Mutations in a minibinder against a DUF4232 domain-containing protein

The target is a DUF4232 domain-containing protein from Streptomycetaceae.

Target sequence: MKASETSGTTGGNSGTSDSNTNNTGAKTAIAGCAEDALAVSATKEPPDSKEARHLLITVQNVGNVKCNLYRYPHIRLGADAQTTVPVIEDSDPDPGKPVTIAPGEEAYAALLVSGGARDEYEAKSITLRLQGPKVGSDDSGPIDVTMPVKTLYADDGQLVTYWTTASGFALDFIMSK

Starting binder sequence: DEEVFRAFLAYLREYGMDDLTPSEFKIAFKRFLKRRYPGNERLVRRLLRLWKRAYRRWRRYLQ

The two are predicted to dock like this:
């Protein structure tokens, strides 16, 4: 007469094996952007600056499906670079959340090539690798980004921002430096 | 406070920031305040609590 009814007492322990409660994750996962699905460029900021010290990295989804960009690009300035450009930690407005771009949409990272007055070196290439969904997963293959100038003068004050869909937000982190 | 809001909105226009999310707006506002009032963290914190008012004003001007 009472409280026993919901327990299904139960009878019925429904064949819970029929439950579909965990089906949704596999069907709704958005993949990381593939190298060949992106058009990538680097431009000077401002565009007419004499020095290429502040760069905007732009990626556009030229594929057919939306895809994720994780954290920030792993960038190397120059073929002999031993480490990737360090990230500006404060540039991540939504920790743990990827930037998702649909076909035709763009995302950005700002790149500071030098901190000034330090030992500089000549860099004749910009190599970009996309991070995977988990921290520590393998990066993508390299993307050779077309240089906006013949030679960048880099130093160990170099910095890069997290991905964002607002280019001005990214640039704000480097233009004061 | 009104002068600070106006200065920040002018800064956003100068840098072409017309597509910030609310969290990006708040971060940009905090950074702007820290540059404007270096070393005065109490003032920065007080003004930052008003960020939603600045955000709503900014959104109205974009429309």
């Amino acid at each position: 007469m009472k409280a026993s009814e919901t327990s299904g007492t139960t009878g019925g322990n429904s064949g819970t094996s029929d439950s579909n409660t965990n089906n949704t994750g596999a069907k709704t996962a958005i993949a990381g952007c593939a190298e060949d699905a992106l058009a990538v460029s680097a431009t000077k900021e401002p565009p007419d600056s004499k020095e290429a010290r502040h760069l905007l990295i732009t990626v556009q989804n030229v594929g057919n499906v939306k895809c994720n960009l994780y954290r920030y690009p792993h960038i190397r300035l120059g073929a002999d670079a031993q480490t990737t450009v360090p990230v500006i930690e404060d540039s991540d407005p939504d920790p743990g959340k990827p930037v998702t771009i649909a076909p035709g949409e763009e995302a950005y990272a700002a790149l500071l090539v030098s901190g000034g007055a330090r030992d500089e070196y000549e860099a004749k290439s910009i190599t970009l690798r996309l991070q995977g969904p988990k921290v520590g997963s393998d990066d993508s293959g390299p993307i050779d980004v077309t240089m906006p100038v013949k030679t960048l003068y880099a130093d160990d004050g170099q910095l890069v921002t997290y991905w964002t869909t607002a280019s001005g937000f990214a640039l704000d982190f480097i233009m004061s430096k | 406070d009104e002068e600070v809001f106006r200065a920040f909105l002018a800064y956003l226009r100068e840098y072409g920031m017309d597509d910030l999310t609310p969290s990006e707006f708040k971060i940009a506002f905090k950074r702007f305040l820290k540059r404007r009032y270096p070393g005065n963290e109490r003032l920065v914190r007080r003004l930052l609590r008003l960020w939603k008012r600045a955000y709503r004003r900014w959104r109205r001007y974009l429309q």

All structures and changes in binding described here come from computer prediction, and none is a laboratory measurement.

1. The first mutant combines S23K and E24D in helix 2 of the binder. In the starting design, which is the first parent, S23 hydrogen-bonds to target D94, while E24 lies against target P93 and F169 and hydrogen-bonds to target T164. The pair is predicted to diminish binding sharply and is discarded. No reliable complex emerges. Aspartate may be too short to reach T164, or lysine too bulky to replace serine, but the two effects cannot be separated.

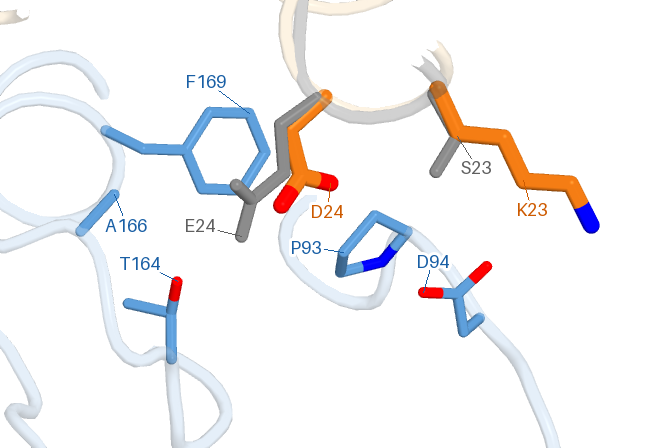
S23K and E24D overlaid on the parent's pose near target P93, D94, T164 and F169, with old side chains in gray, new ones in orange and target residues in blue. Each close-up shows one of several predicted models, with close polar atoms joined by dashes; only those that persist from model to model count as bonds in the text.

2. Y15M replaces a helix 1 tyrosine that only grazes target G168. The mutation is predicted to be harmless but brings no clear gain, so the parent stays. Methionine brushes target G168 and D172, and binder S23 now rests against target D94. Neither side chain at position 15 engages the target much, which probably explains the similar result.

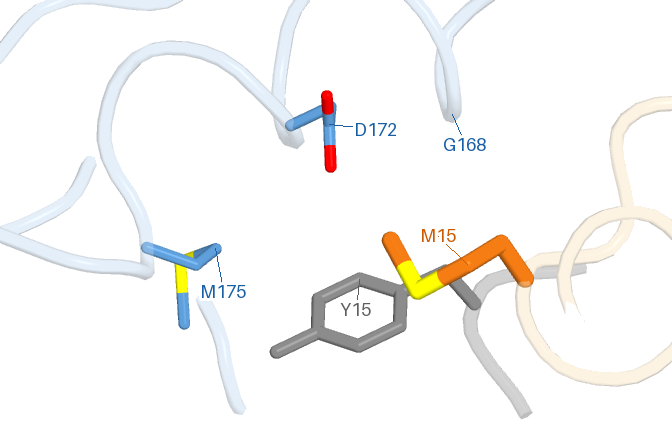
Y15M beside target G168, D172 and M175.

3. M17F changes a loop residue that sits against target G168 and D172. It is paired with E24S, at the glutamate touching target P93, T164 and F169. Predicted affinity falls steeply, and both mutations are dropped. The binder's placement becomes uncertain. A rigid ring may not fit where flexible methionine does, and serine probably lacks glutamate's reach; either could be responsible.

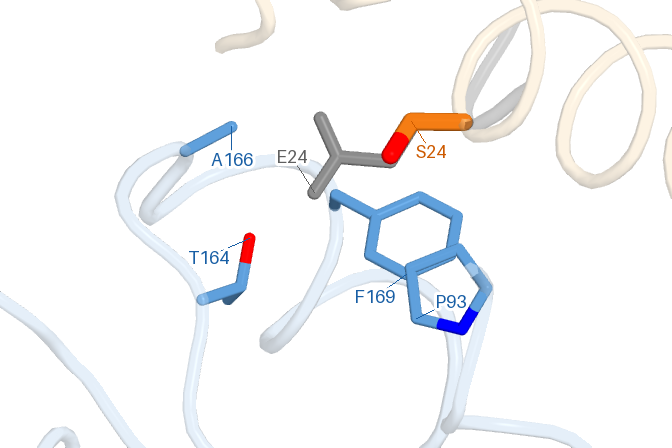
E24S superimposed on the parent's pose, with target P93, T164 and F169.

4. I27S alters a helix 2 isoleucine that contacts target P93 and F169. This is expected to hurt binding and is not kept. The mutant has no dependable docked position. Proline and phenylalanine offer a nonpolar surface, which a small, polar serine would likely leave uncovered.

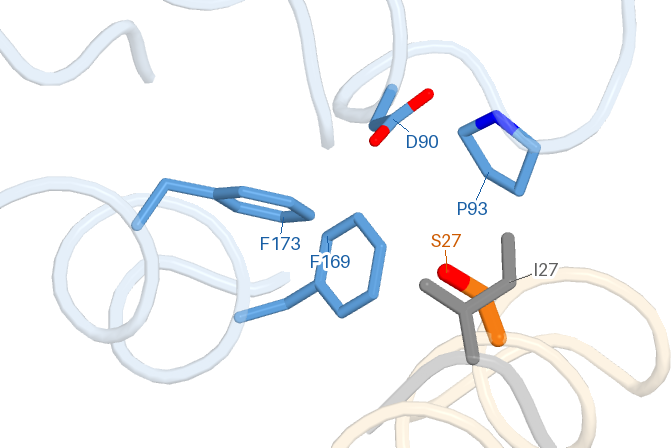
I27S with target P93, F169 and F173.

5. R31M replaces a helix 2 arginine that forms a salt bridge with target D172, hydrogen-bonds to that residue's backbone and leans on target F173. The mutation is predicted to boost binding, and the mutant becomes the parent. Methionine gives up the polar bonds and nestles against both D172 and F173. A nonpolar chain may suit the aromatic ring better and cost less to remove from water, while binder R35 remains available to pair with D172.

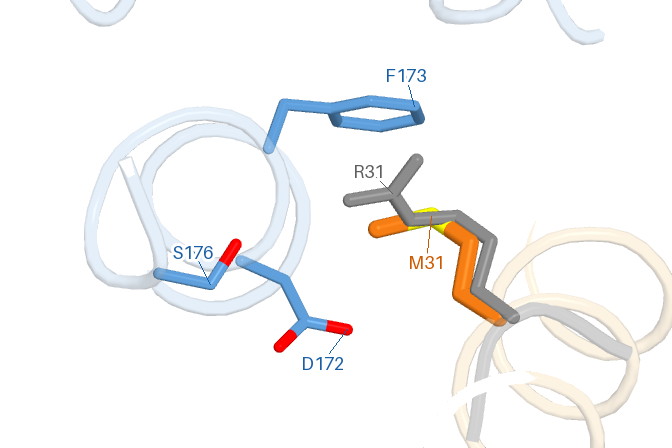
R31M next to target D172, F173 and S176.

6. Y15M is now combined with I27L. In this parent, Y15 has no lasting contact with the target, and I27 touches target P93, F169 and F173. Predicted affinity rises, and both mutations are carried forward. L27 keeps those partners and adds target S91, whereas M15 only skims target G168. Binder M17 gains contact with target F169, and binder M31 loses its contact with target D172. Leucine branches farther from the backbone than isoleucine and may fit this patch better. Since Y15M made little difference earlier, I27L is the likelier contributor, although it is not tested alone.

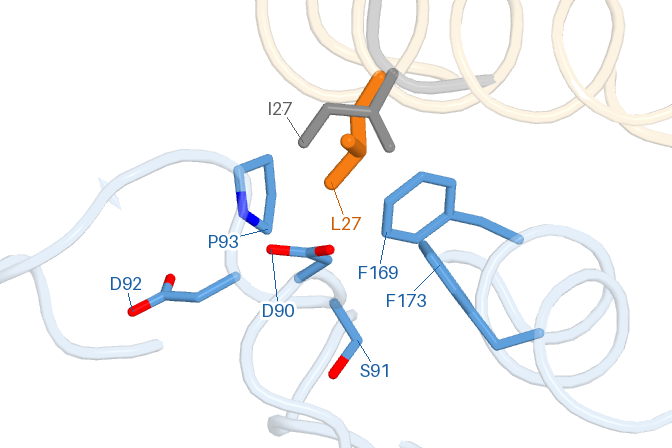
I27L among target S91, P93, F169 and F173.

7. R35L removes the helix 2 arginine that makes a salt bridge with target D172. A large loss of binding is predicted, and the parent is retained. The complex can no longer be modelled with confidence. With R31 already replaced, R35 supplies the remaining salt bridge to this aspartate, and leucine presumably leaves the negative charge uncompensated.

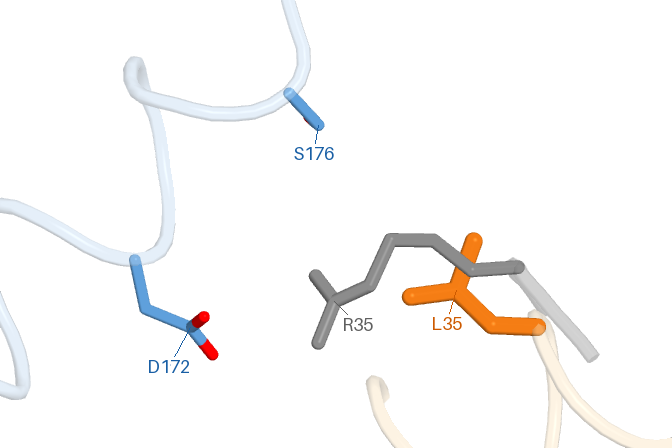
R35L near target D172 and S176.

8. R35Y puts tyrosine in place of the same arginine, the charged partner of target D172. It is predicted to be very harmful and is rejected. Again, no convincing pose is found. Tyrosine can donate a hydrogen bond but has no positive charge, so the two mutants at position 35 together suggest that the charge matters.

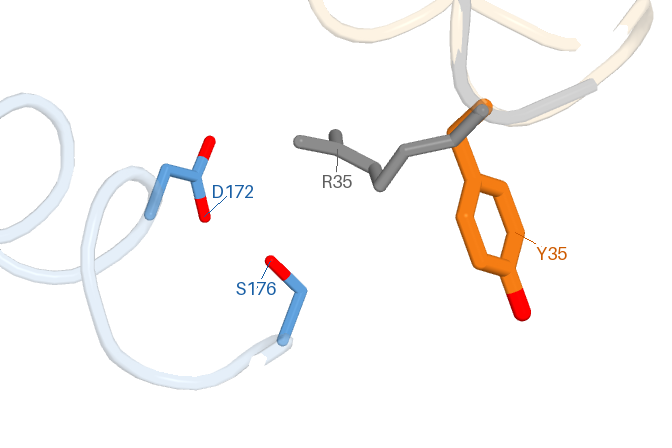
R35Y near target D172 and S176.

9. T21I changes a binder loop threonine that makes only glancing contact with target D94. Predicted affinity drops far below the parent's, so threonine stays. The mutant's binding mode is unresolved, and so faint a contact does not explain the loss. One possibility is that the threonine hydroxyl, just ahead of helix 2, helps to cap that helix, which isoleucine cannot do.

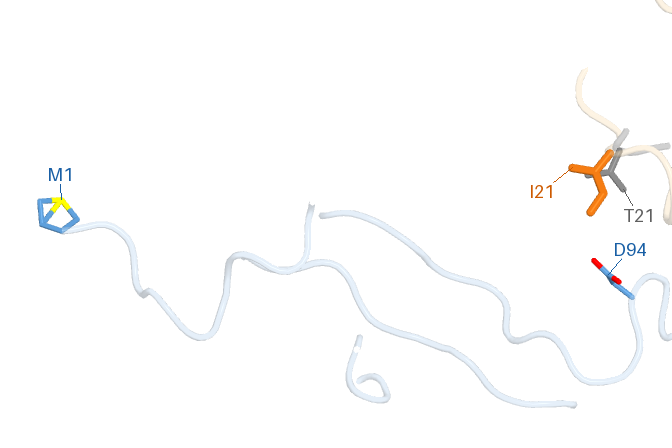
T21I with target M1 and D94.

10. L20F enlarges a loop leucine that rests on target F169. The change is expected to hurt considerably and is set aside. There is no trustworthy model of the bound mutant. Although two phenylalanines can pair well, the larger, flatter side chain may crowd this spot or distort the binder's loop.

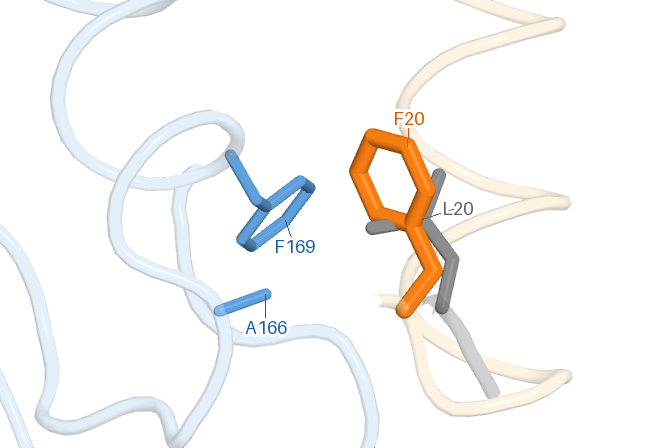
L20F beside target A166 and F169.

11. D19E lengthens a loop aspartate that scarcely reaches target A166. Predicted affinity is essentially unchanged, and the mutation is not adopted. Glutamate makes the same marginal contact. The swap preserves the charge at the edge of the interface, where a little extra length seems unimportant.

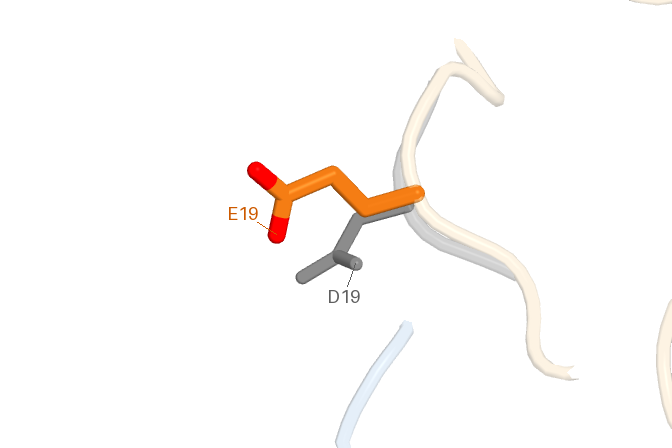
D19E in the binder's loop, with no target residue near enough to be shown.

12. E24Q exchanges an acid for an amide at the residue that lies on target P93 and F169 and hydrogen-bonds to target T164. It is predicted to be helpful, and this mutant is the new parent. Q24 preserves those contacts and adds a hydrogen bond to target T165, while binder L20 loses touch with target F169. Glutamine has the same reach as glutamate but can donate hydrogen bonds as well as accept them. Removing a negative charge may also help beside the target's aspartate-rich loop.

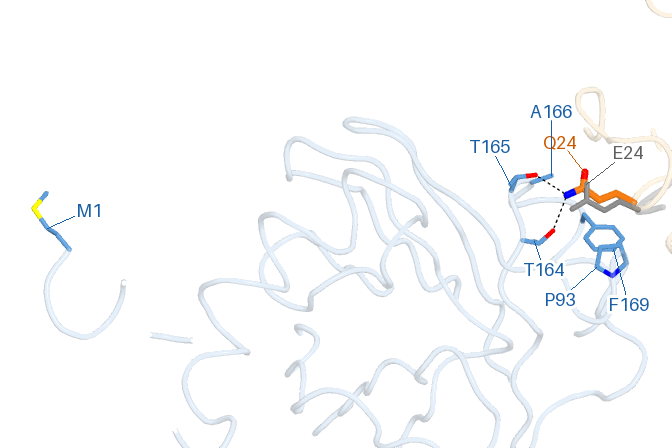
E24Q with target P93, T164, T165 and F169.

13. A28F introduces a ring where a helix 2 alanine sits against target F169. The mutation is predicted to diminish binding greatly, and alanine is kept. The mutant finds no well-defined position on the target. If a methyl group already reaches F169, there is probably little room for anything as large as phenylalanine.

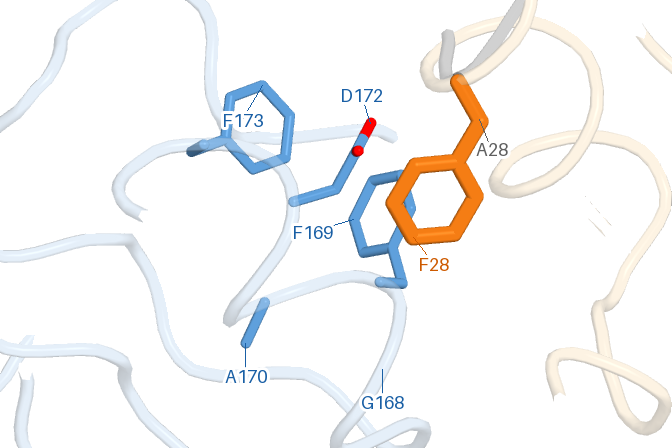
A28F overlaid on the parent's pose, facing target G168, F169, D172 and F173.

14. Q24E and M31I are made together. Q24 touches target P93 and F169 and hydrogen-bonds to target T164 and T165, while M31 contacts target F173. Predicted affinity falls markedly, and the parent stands. E24 loses the bond to T165 but keeps the other contacts, and I31 still meets F173. Binder L20 regains target F169, and binder R35 adds a hydrogen bond to the backbone of target D172. Q24E undoes the gain of mutant 12, which likely explains part of the loss. The size of the drop suggests that isoleucine also suits position 31 less well than methionine, though the contacts do not show why.

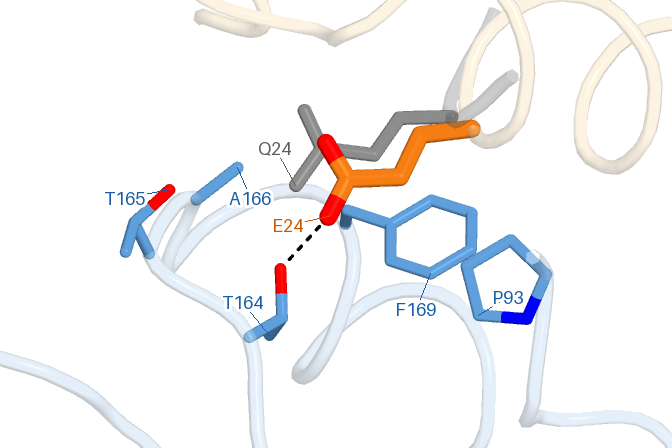
Q24E near target P93, T164, T165 and F169.

15. M17L changes the loop methionine lying against target G168 and D172, and L27M changes the leucine that covers target S91, P93, F169 and F173. The combination is predicted to be strongly harmful and is abandoned. Its docking is too uncertain to assign contacts. Both positions remain hydrophobic, so side-chain shape probably matters at one or both, but this mutant cannot show which.

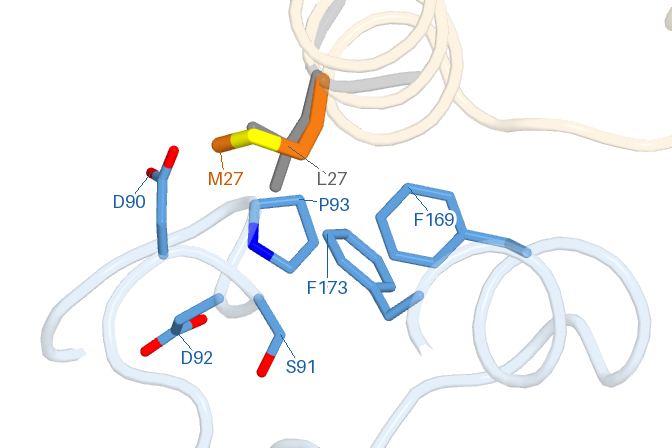
L27M superimposed on the parent's pose, with target S91, P93, F169 and F173.

16. Y11H replaces a helix 1 tyrosine that both hydrogen-bonds to target D172 and presses against it. This is expected to help binding, and the mutant takes over as parent. H11 retains the hydrogen bond without the packing contact, and binder M15 now settles against target L171 and D172. The smaller ring may let helix 1 sit closer to the target while still supplying a donor to the aspartate.

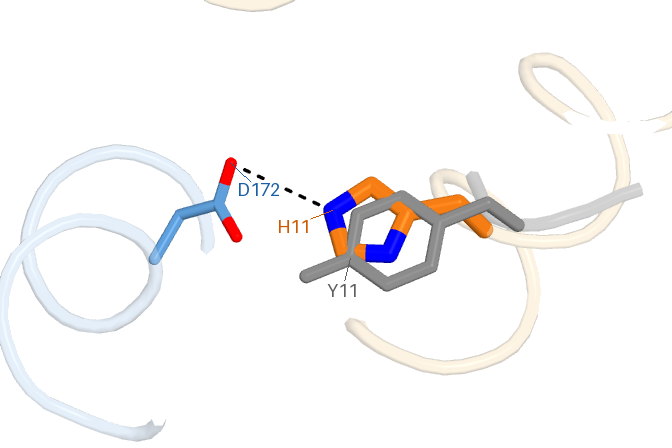
Y11H facing target D172.

17. M15D places an acid at the helix 1 position that now contacts target L171 and D172. Predicted affinity falls a long way, and M15 is retained. No credible bound arrangement results. Aspartate offers little nonpolar surface to L171 and would probably be repelled by D172.

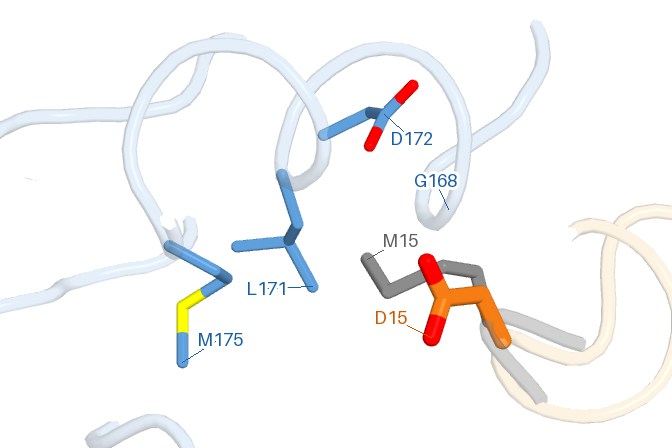
M15D overlaid on the parent's pose, near target G168, L171, D172 and M175.

18. M15Q substitutes a neutral, polar side chain of similar length for the methionine resting on target L171 and D172. It too is predicted to diminish binding severely and is not carried forward. Q15 makes no persistent contact with the target, so charge repulsion is unlikely to be the whole story at this position. Earlier parents tolerated little contact here, which suggests that nonpolar packing at position 15 becomes important once H11 is present.

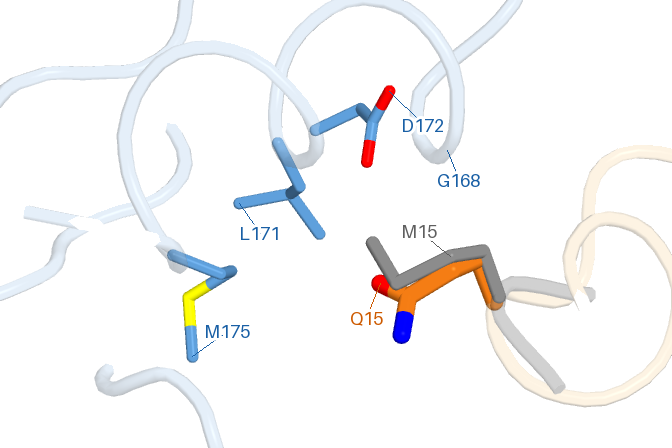
M15Q near target G168, L171, D172 and M175.

19. S23I is paired with Q24T. S23 touches target P93 and hydrogen-bonds to target D94, while Q24 lies on target P93 and F169 and bonds to target T164 and T165. The pair is expected to hurt binding badly, and the parent is unchanged. The prediction settles on no firm pose. Isoleucine cannot replace serine's hydrogen bond, and threonine is probably too short to replace glutamine's, so either mutation could account for the loss.

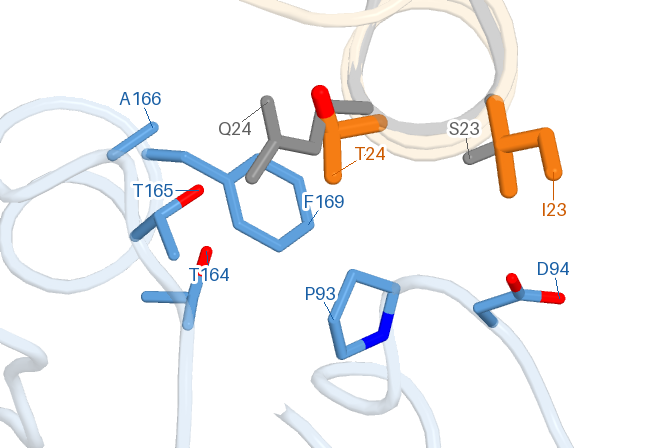
S23I and Q24T with target P93, D94, T164, T165 and F169.

The best design overall is mutant 16, which carries Y11H, Y15M, E24Q, I27L and R31M. Its interface is modelled with confidence, and its predicted binding is far stronger than that of the starting design.

Final binder sequence: DEEVFRAFLAHLREMGMDDLTPSQFKLAFKMFLKRRYPGNERLVRRLLRLWKRAYRRWRRYLQ

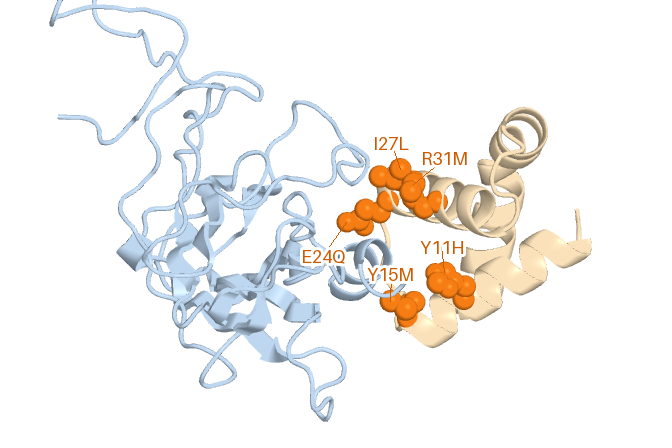
The final complex, with the target in pale blue, the binder in pale orange and the side chains that differ from the starting design as orange spheres.

The predictions favor a binder that covers the nonpolar patch formed by target P93, F169 and F173 with closely fitted side chains. Leucine at binder position 27 spans this patch and extends to target S91 and D92, a small alanine at 28 sits against F169, and methionine at 31 meets F173. Along the same target helix, binder M17 lies on G168, F169 and D172, and binder M15 on L171 and D172.

Around this patch, the predictions favor polar partners. Target D172 takes a salt bridge from binder R35 and a hydrogen bond from binder H11, but does not appear to need another arginine at 31. Target T164 and T165 suit the long, neutral amide of binder Q24, and target D94 accepts a hydrogen bond from binder S23.

The predictions argue against losing the positive charge at binder position 35, placing phenylalanine at 20 or 28, putting serine at 27 or aspartate or glutamine at 15, and replacing T21 with isoleucine. Shortening residue 24 and replacing M17 or S23 also look unfavorable, although these changes are seen only in double mutants.